The surface this binder covers, on a PIN domain-containing protein from Euryarchaeota, is mostly helical: a patch of aromatic and aliphatic side chains, accompanied by several lysines and an arginine. The binder is an 82-residue minibinder. All structures and outcomes here come from computation, not from experiment.

Target sequence: MKIVLDTNVLHDKEFLKWLKKSPHEPILSAVAYIEYLYHHAKKRGSYEEGKAYVDAFLNVLGIRVYPFDDECAKIVVKNALGRWDFSKNARDYMIGALAVKLNAPLITNNKKDFEWYSKVYTPNEFMKLMKDR

Starting binder: MNERMLQVAKELKKLSEEEQDKAFDRVEKELGLDVEADFAIEQQFKAVMEGKKKIEEVVDSLKNELGLSESILNRIYDILTS

In silico complex, binder last:
Amino acid sequence: MKIVLDTNVLHDKEFLKWLKKSPHEPILSAVAYIEYLYHHAKKRGSYEEGKAYVDAFLNVLGIRVYPFDDECAKIVVKNALGRWDFSKNARDYMIGALAVKLNAPLITNNKKDFEWYSKVYTPNEFMKLMKDR
Amino acid sequence: MNERMLQVAKELKKLSEEEQDKAFDRVEKELGLDVEADFAIEQQFKAVMEGKKKIEEVVDSLKNELGLSESILNRIYDILTS
């Protein structure tokens, strides 16, 4: 099934090794990809090296990057309206909007940031849930 | 460099998957690599082990695409065979 990954799970080697052997289709929001690529390019002092490592890593795991479109934007507004934390938590709304659009599980270590969505799991919770199925 | 890669790949093939994973975990820890680098490096070795890439292509990728020095590559080889 399609699953959307928060960037904070991309350091969990046990989950990533499990995911590689699984039938799931891992997806990274383009918003998350901006953040992730910027971090690695800055850490290595080179856009080209950062891109080479990130893209190789994503490719090995079969992680596809999905666009942030106007449908995602509408979902962000719909879920954030009436909540005054939007400017502080805009990233979370944008990443979660792709999961909502796809009706897909969102895998993250920070479930508190996504209390407005019901299909949110930690790596361990998701692995346990799929083992029981 | 190619001869060392071949020897390391042969030795890794003798290990269980779990033992291989632990060997690359040691590489990550000893060299201070991030997870992305460790995964990218591990997959290059696995490509040799599975016969999907020629040794020369993998050594070139490690050096020129991933920017690893000969010194770092030799340390990786030593760690994987220790």
């Amino acid at each position: 099934m399609k699953i959307v990954l928060d960037t904070n799970v991309l350091h969990d080697k046990e989950f990533l090794k499990w995911l590689k052997k699984s039938p799931h289709e891992p997806i990274l929001s383009a918003v998350a990809y901006i953040e992730y690529l910027y971090h690695h390019a800055k850490k290595r002092g080179s856009y080209e090296e950062g891109k080479a490592y990130v893209d190789a890593f994503l490719n090995v795991l079969g992680i596809r990057v999905y666009p942030f479109d106007d449908e995602c934007a509408k979902i962000v507004v719909k879920n954030a309206l009436g909540r005054w934390d939007f400017s502080k938590n805009a990233r979370d709304y944008m990443i979660g909007a792709l999961a909502v659009k796809l009706n897909a599980p969102l895998i993250t270590n920070n479930k508190k940031d996504f209390e407005w969505y019901s299909k949110v799991y930690t790596p361990n919770e998701f692995m346990k849930l799929m083992k029981d199925r | 460099m190619n001869e060392r890669m071949l020897q390391v790949a042969k030795e890794l093939k003798k290990l269980s998957e779990e033992e291989q994973d632990k060997a690359f975990d040691r590489v990550e820890k000893e060299l201070g690599l991030d997870v992305e680098a460790d995964f990218a490096i591990e997959q290059q070795f696995k490509a040799v082990m599975e016969g999907k890439k020629k040794i020369e292509e993998v050594v070139d990728s490690l050096k020129n695409e991933l920017g690893l020095s000969e010194s770092i590559l030799n340390r990786i080889y030593d760690i994987l065979t220790s």

Each mutant is made from the running best and compared with it, and its substitutions carry forward only if it takes over that role.

We begin with D21K in binder helix 2. The starting design has no reliable placement on the target, so its residues have no assignable contacts. This mutant and the start bind about equally: true or false? False; the mutant is predicted to bind worse. Its placement is also uncertain, so contacts cannot explain why.

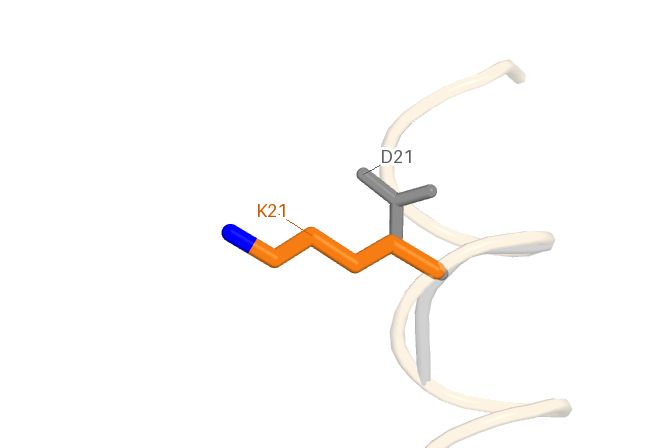
D21K, with the old binder laid onto the new pose: old side chains are gray, new ones orange and target residues blue, though none is close enough to draw here. In every panel, a dashed line is a polar contact in that particular model; some don't hold up in repeat predictions, and the text doesn't count them.

Is E17Q, which removes a negative charge from helix 2, a gain or a loss, in your view? Seemingly a loss, by prediction. Neither version settles on the target, leaving the cause open.

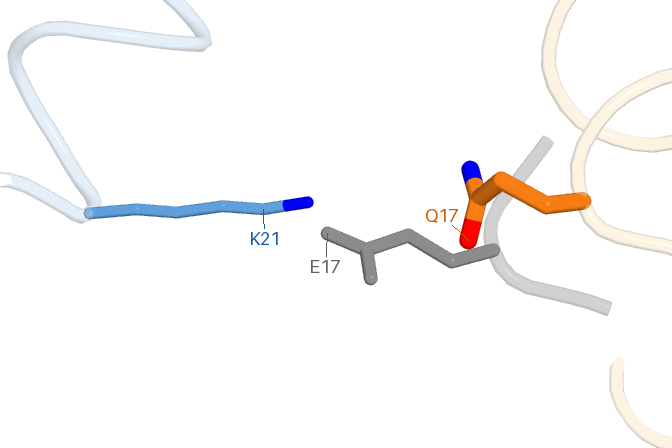
E17Q, with target Lys21.

Should we expect D34A in a binder loop, together with A37M in helix 3, to leave binding intact or change it? Change it, for the worse, the model says. Again there is no trustworthy structure to interpret.

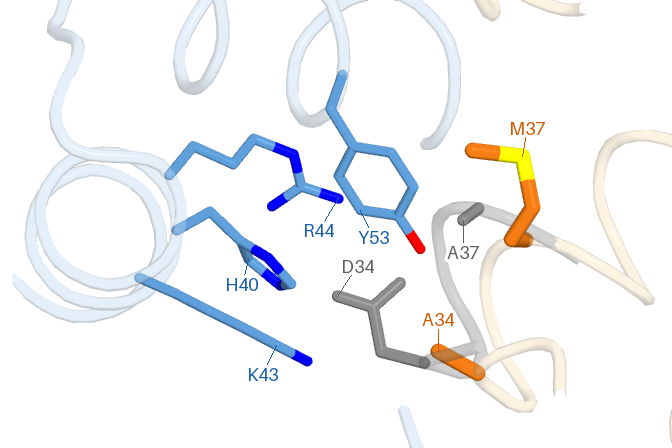
D34A and A37M, with target His40, Lys43, Arg44 and Tyr53.

How would you describe the impact of V35F, which puts an aromatic ring on helix 3? Negative, most likely, for predicted binding. The added hydrophobic bulk brings no definite docking position.

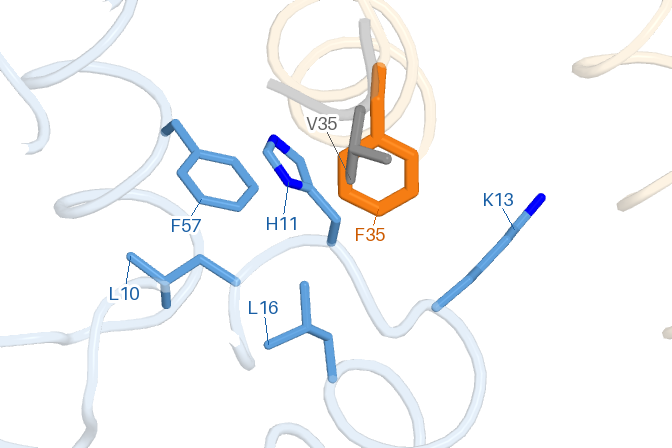
V35F, with target Leu10, His11, Lys13, Leu16 and Phe57.

How would D34K and E36H, replacing acids in the loop and helix 3, change engagement with the target? They weaken the modelled engagement. Repulsion from the target's basic residues is conceivable, but no dependable contacts show it.

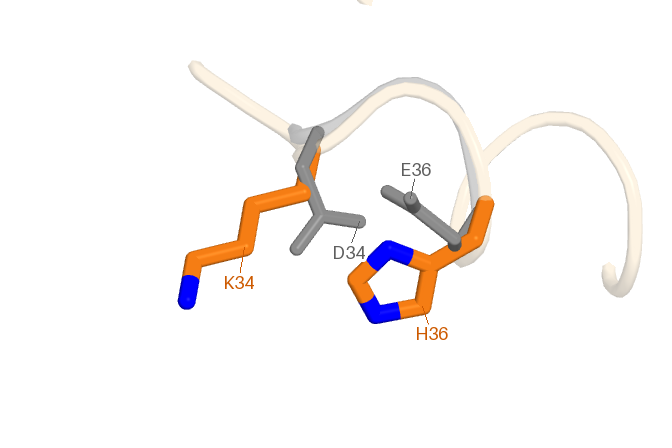
D34K and E36H, with the old binder laid onto the new pose and no target residue near enough to draw.

Suppose I claim that D34H in the loop, with L66R in helix 4, leaves binding about equal. True or false? False; predicted binding is worse, with no settled geometry to explain it. The start remains the running best.

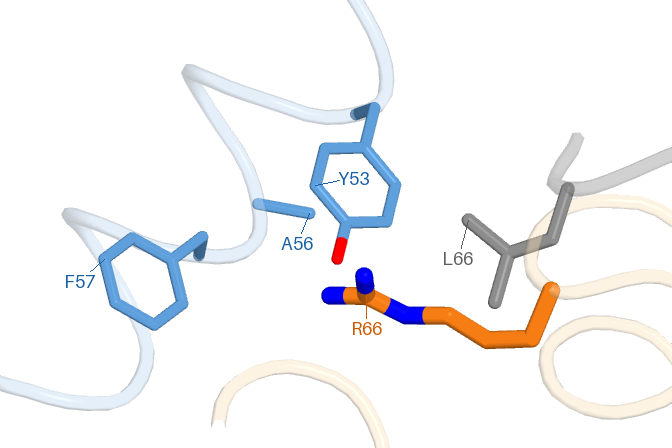
L66R, with target Tyr53, Ala56 and Phe57.

Would you call D34E, which lengthens that loop acid by one methylene, a gain or a loss? A large predicted gain, and it becomes the running best. The binder now has a well-defined position, with its Glu34 forming salt bridges to target Lys43 and Arg44 and a hydrogen bond to target Tyr53. Probably glutamate reaches partners that the shorter aspartate cannot engage well.

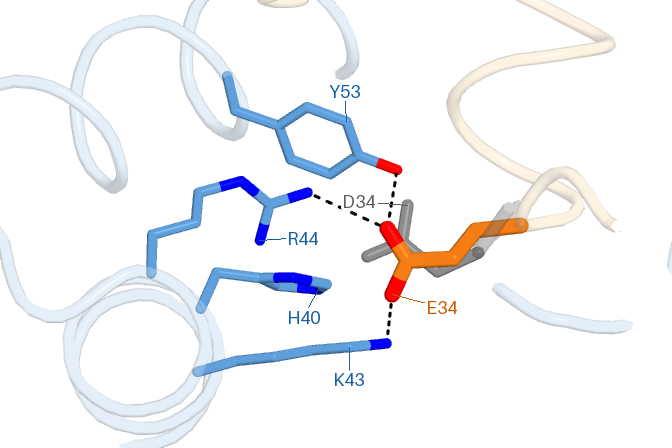
D34E, with target His40, Lys43, Arg44 and Tyr53.

In helix 3, binder Glu36 hydrogen-bonds to target His11 and Tyr36 and lies against Tyr36, Tyr53 and Phe57. Binder Ala37 rests on that Tyr53 and hydrogen-bonds to it through the backbone. Should we expect E36L with A37I to preserve binding or change it? Change it, much for the worse, in the prediction. The defined placement disappears, perhaps through lost hydrogen bonds, crowding by isoleucine, or both.

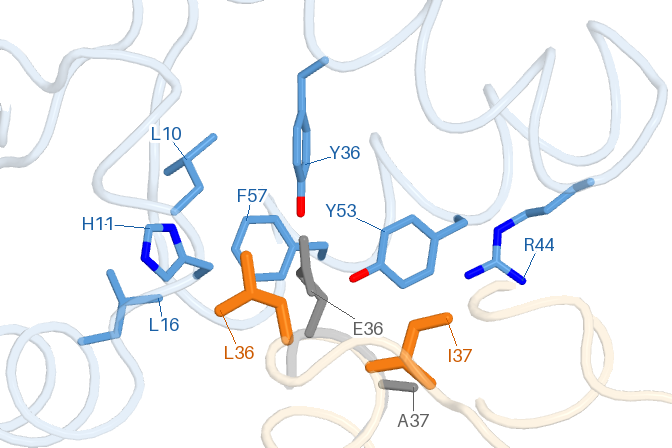
E36L and A37I, with target residues including His11, Tyr36, Tyr53 and Phe57.

Binder Ala40, in helix 3, only grazes target Val60, while binder Glu65, in helix 4, touches target Ala56 and shares a backbone hydrogen bond with Tyr53. What is the impact of A40M with E65D? Positive, the calculation suggests, and this becomes the running best. Binder Met40 lies across target Tyr53, Ala56 and Phe57, binder Asp65 keeps the Ala56 contact, and binder Glu42 gains a salt bridge to target Lys17. Better hydrophobic coverage may help, though this pair alone cannot apportion credit.

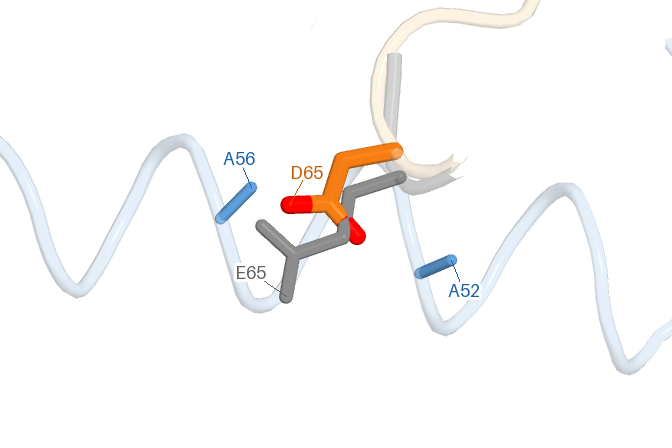
E65D, with target Ala52 and Ala56.

With binder Met40 on target Tyr53, Ala56 and Phe57, how would M40F change engagement? It leaves predicted engagement about unchanged, and methionine stays. The ring contacts target Ala56 and Val60, and binder Phe39 picks up target Lys20, plausibly trading one set of contacts for a comparable one.

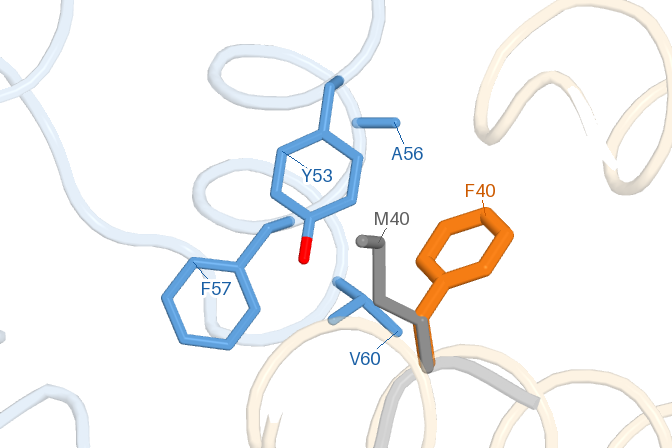
M40F, with target Tyr53, Ala56, Phe57 and Val60.

Now E34Q replaces the acid paired with target Lys43 and Arg44, and M40V shortens the side chain on target Tyr53, Ala56 and Phe57. Binding stays about equal: true or false? False; it is computed to be far worse. Binder Gln34 hydrogen-bonds to target Arg44 and Tyr53 without salt bridges, and binder Val40 reaches only target Phe57. Either loss could matter, despite a new hydrogen bond from binder Glu36 to target His40.

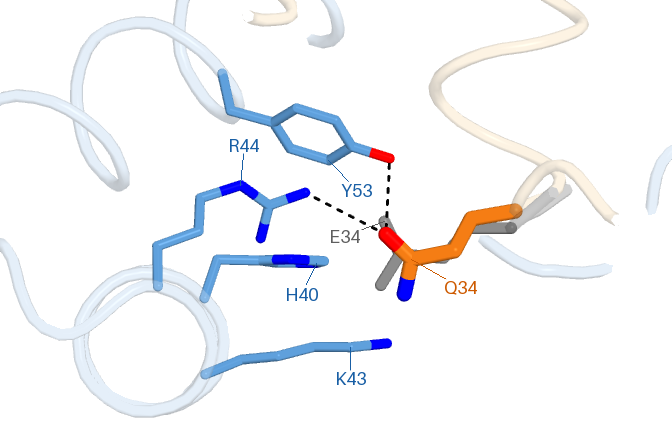
E34Q, with target His40, Lys43, Arg44 and Tyr53.

Binder Asp65 sits against target Ala56. Is restoring glutamate, D65E, a gain or a loss? Seemingly a loss in predicted binding, so aspartate has merit of its own here. Glutamate still touches Ala56, and binder Glu36 gains a hydrogen bond to target His40; the contacts do not explain the preference.

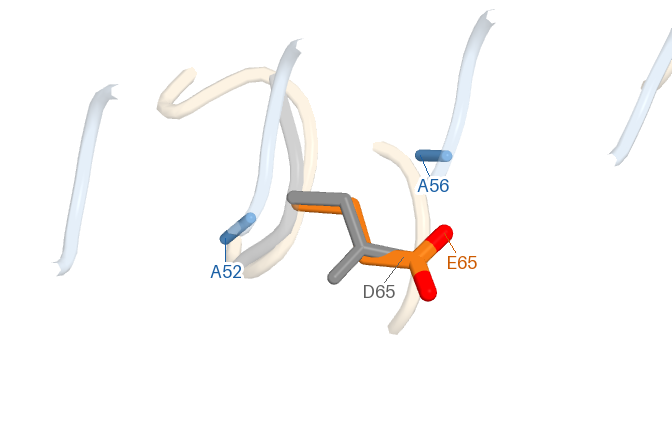
D65E, with target Ala52 and Ala56.

In helix 3, binder Gln43 leans on target Val60, while binder Gln44 has no lasting partner. Should we expect Q43E with Q44F to leave binding intact or change it? Change it, for the better, by prediction, giving a new running best. Binder Glu43 contacts target Lys20 and Val60, and binder Phe44 and Met40 also meet that valine. Binder Glu36 gains a hydrogen bond to target His40, while binder Glu42 loses its bridge to target Lys17. Burying the valine and placing an acid near lysine may both contribute.

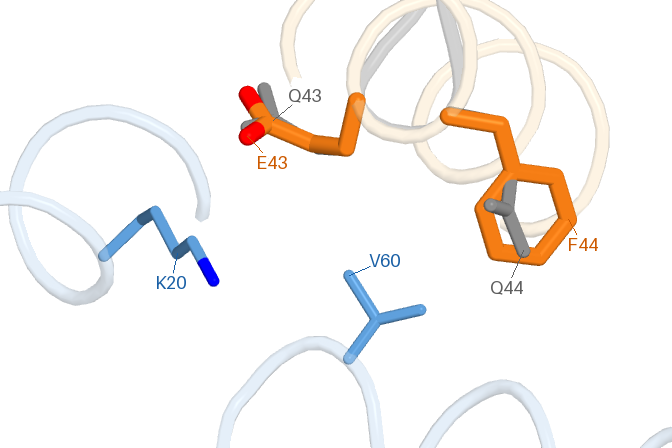
Q43E and Q44F, with target Lys20 and Val60.

Binder Met40 now spans target Tyr53, Ala56, Phe57 and Val60, and binder Glu42, on the same helix, just brushes target Lys17. How would M40Y with E42W change engagement? They weaken it greatly in the model, and no reliable placement survives. The bulky rings may not fit, though we cannot single out either.

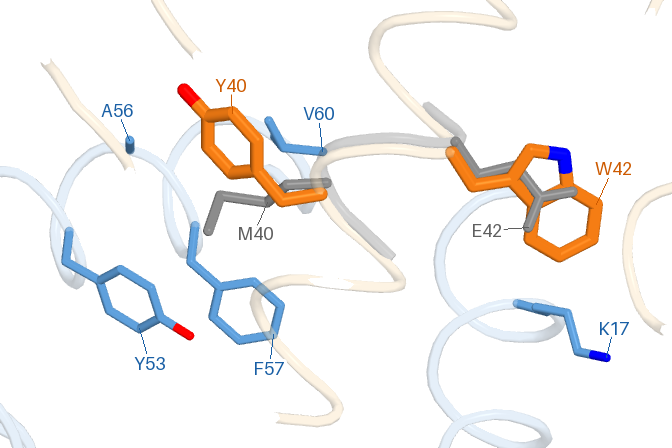
M40Y and E42W, with target Lys17, Tyr53, Ala56, Phe57 and Val60.

Binder Glu43 lies against target Lys20 and Val60. What would E43D do to engagement? It weakens predicted engagement, even though the aspartate forms a salt bridge with Lys20 and still touches Val60, and binder Phe39 also meets that lysine. The contacts offer no clear reason: an added salt bridge need not mean an improvement.

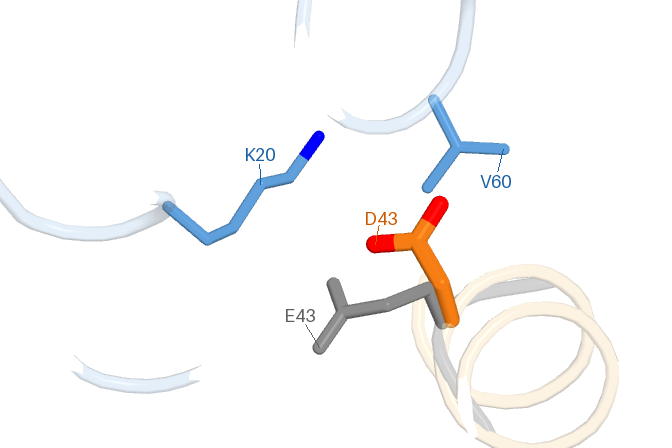
E43D, with target Lys20 and Val60.

Binder Glu36 hydrogen-bonds to target Tyr36 and His40 amid the aromatic rings, and binder Leu66 touches target Tyr53. The mutant with E36W and L66I matches the running best: true or false? False; it is predicted to bind far worse, and its position becomes uncertain. Tryptophan may be too large for this site and cannot mimic a carboxylate, but isoleucine could share the blame.

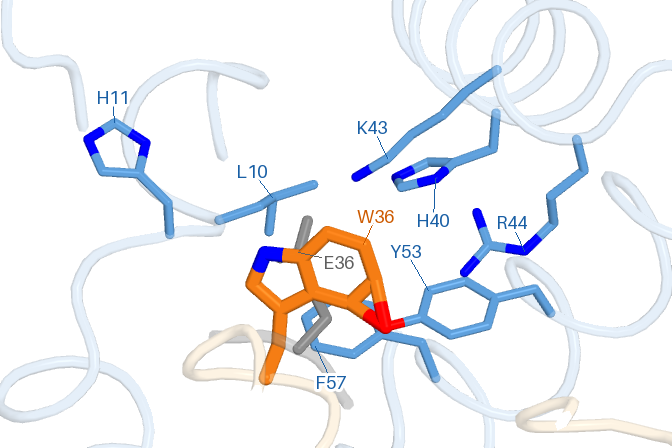
E36W, with target residues including His11, His40, Tyr53 and Phe57.

Take E43D again, beside target Lys20 and Val60, and add L66F, against target Tyr53. Gain or loss, would you say? A large predicted loss. Binder Asp43 pairs with Lys20 but leaves Val60, while binder Phe66 covers target Tyr53, Ala56 and Phe57. Binder Phe39 and Glu42 gain contacts, but binder Glu17 and Asp25 lose their bridges to target Lys21 and Lys13, and binder Ala37 stops resting on Tyr53. Since E43D alone costs less, the larger ring probably adds harm by shifting the interface.

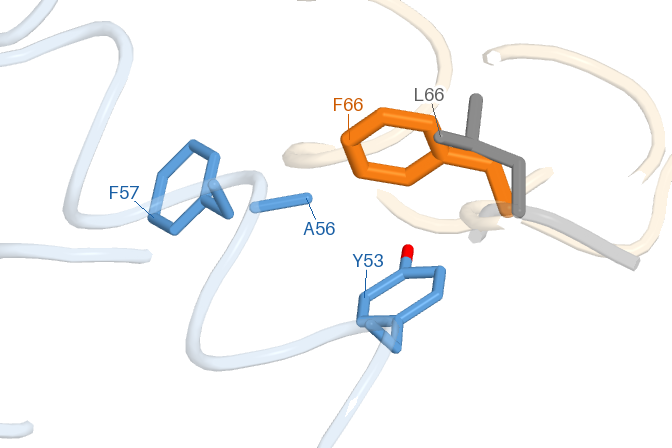
L66F, with target Tyr53, Ala56 and Phe57.

Binder Ala37 nestles against target Tyr53, which binder Met40 covers along with Ala56, Phe57 and Val60. Should we expect A37M with M40L to leave binding intact or change it? Change it, sharply for the worse, as computed. Binder Met37 keeps alanine's contacts, but binder Leu40 misses target Ala56. Although binder Glu42 regains target Lys17, binder Glu34 and Glu36 lose hydrogen bonds to target Tyr53 and Tyr36, and binder Val35 leaves target His11. Added bulk at 37 or altered shape at 40 may disturb this network.

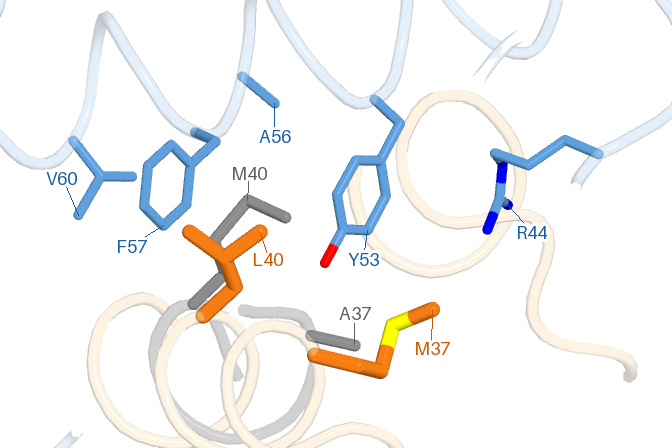
A37M and M40L, with target Arg44, Tyr53, Ala56, Phe57 and Val60.

The best design overall carries D34E, A40M, Q43E, Q44F and E65D. It is predicted to bind far better than the start, with a confidently modelled interface.

Its sequence: MNERMLQVAKELKKLSEEEQDKAFDRVEKELGLEVEADFMIEEFFKAVMEGKKKIEEVVDSLKNDLGLSESILNRIYDILTS

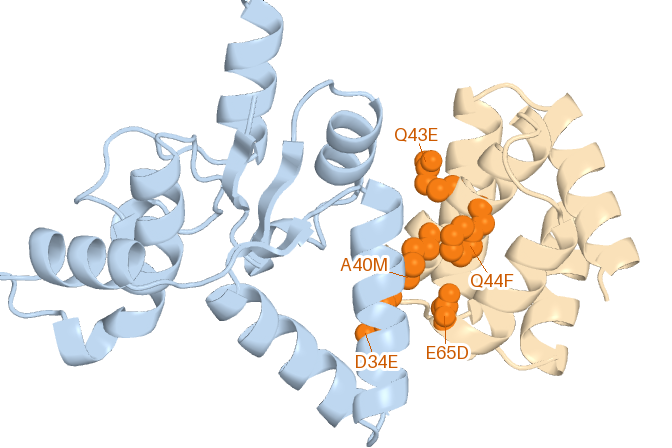
The whole final complex, with the target pale blue, the binder pale orange and side chains that differ from the start as orange spheres.

What, then, does this target want? The predictions favor glutamate at binder position 34, long enough and suitably charged to engage target Lys43 and Arg44. Nearby, they favor keeping binder Glu36, hydrogen-bonded to target Tyr36 and His40, and a small alanine at 37 against target Tyr53, although replacements at 36 and 37 come only in paired substitutions.

Over target Tyr53, Ala56, Phe57 and Val60, they favor hydrophobic cover: methionine at binder position 40, with phenylalanine about as good where tried, supported by binder Phe39 and Leu66. Binder Phe44 and Glu43 together suit the region around target Val60 and Lys20. Binder Glu17, Asp21, Asp25, Glu28 and Asp38 supply acids for target Lys13, Lys17 and Lys21.

Acid length matters site by site, with glutamate preferred at binder positions 34 and 43 and aspartate at 65. The predictions disfavor mutants that remove interface acids or add bulk at binder positions 36, 37 or 66, even when new contacts appear.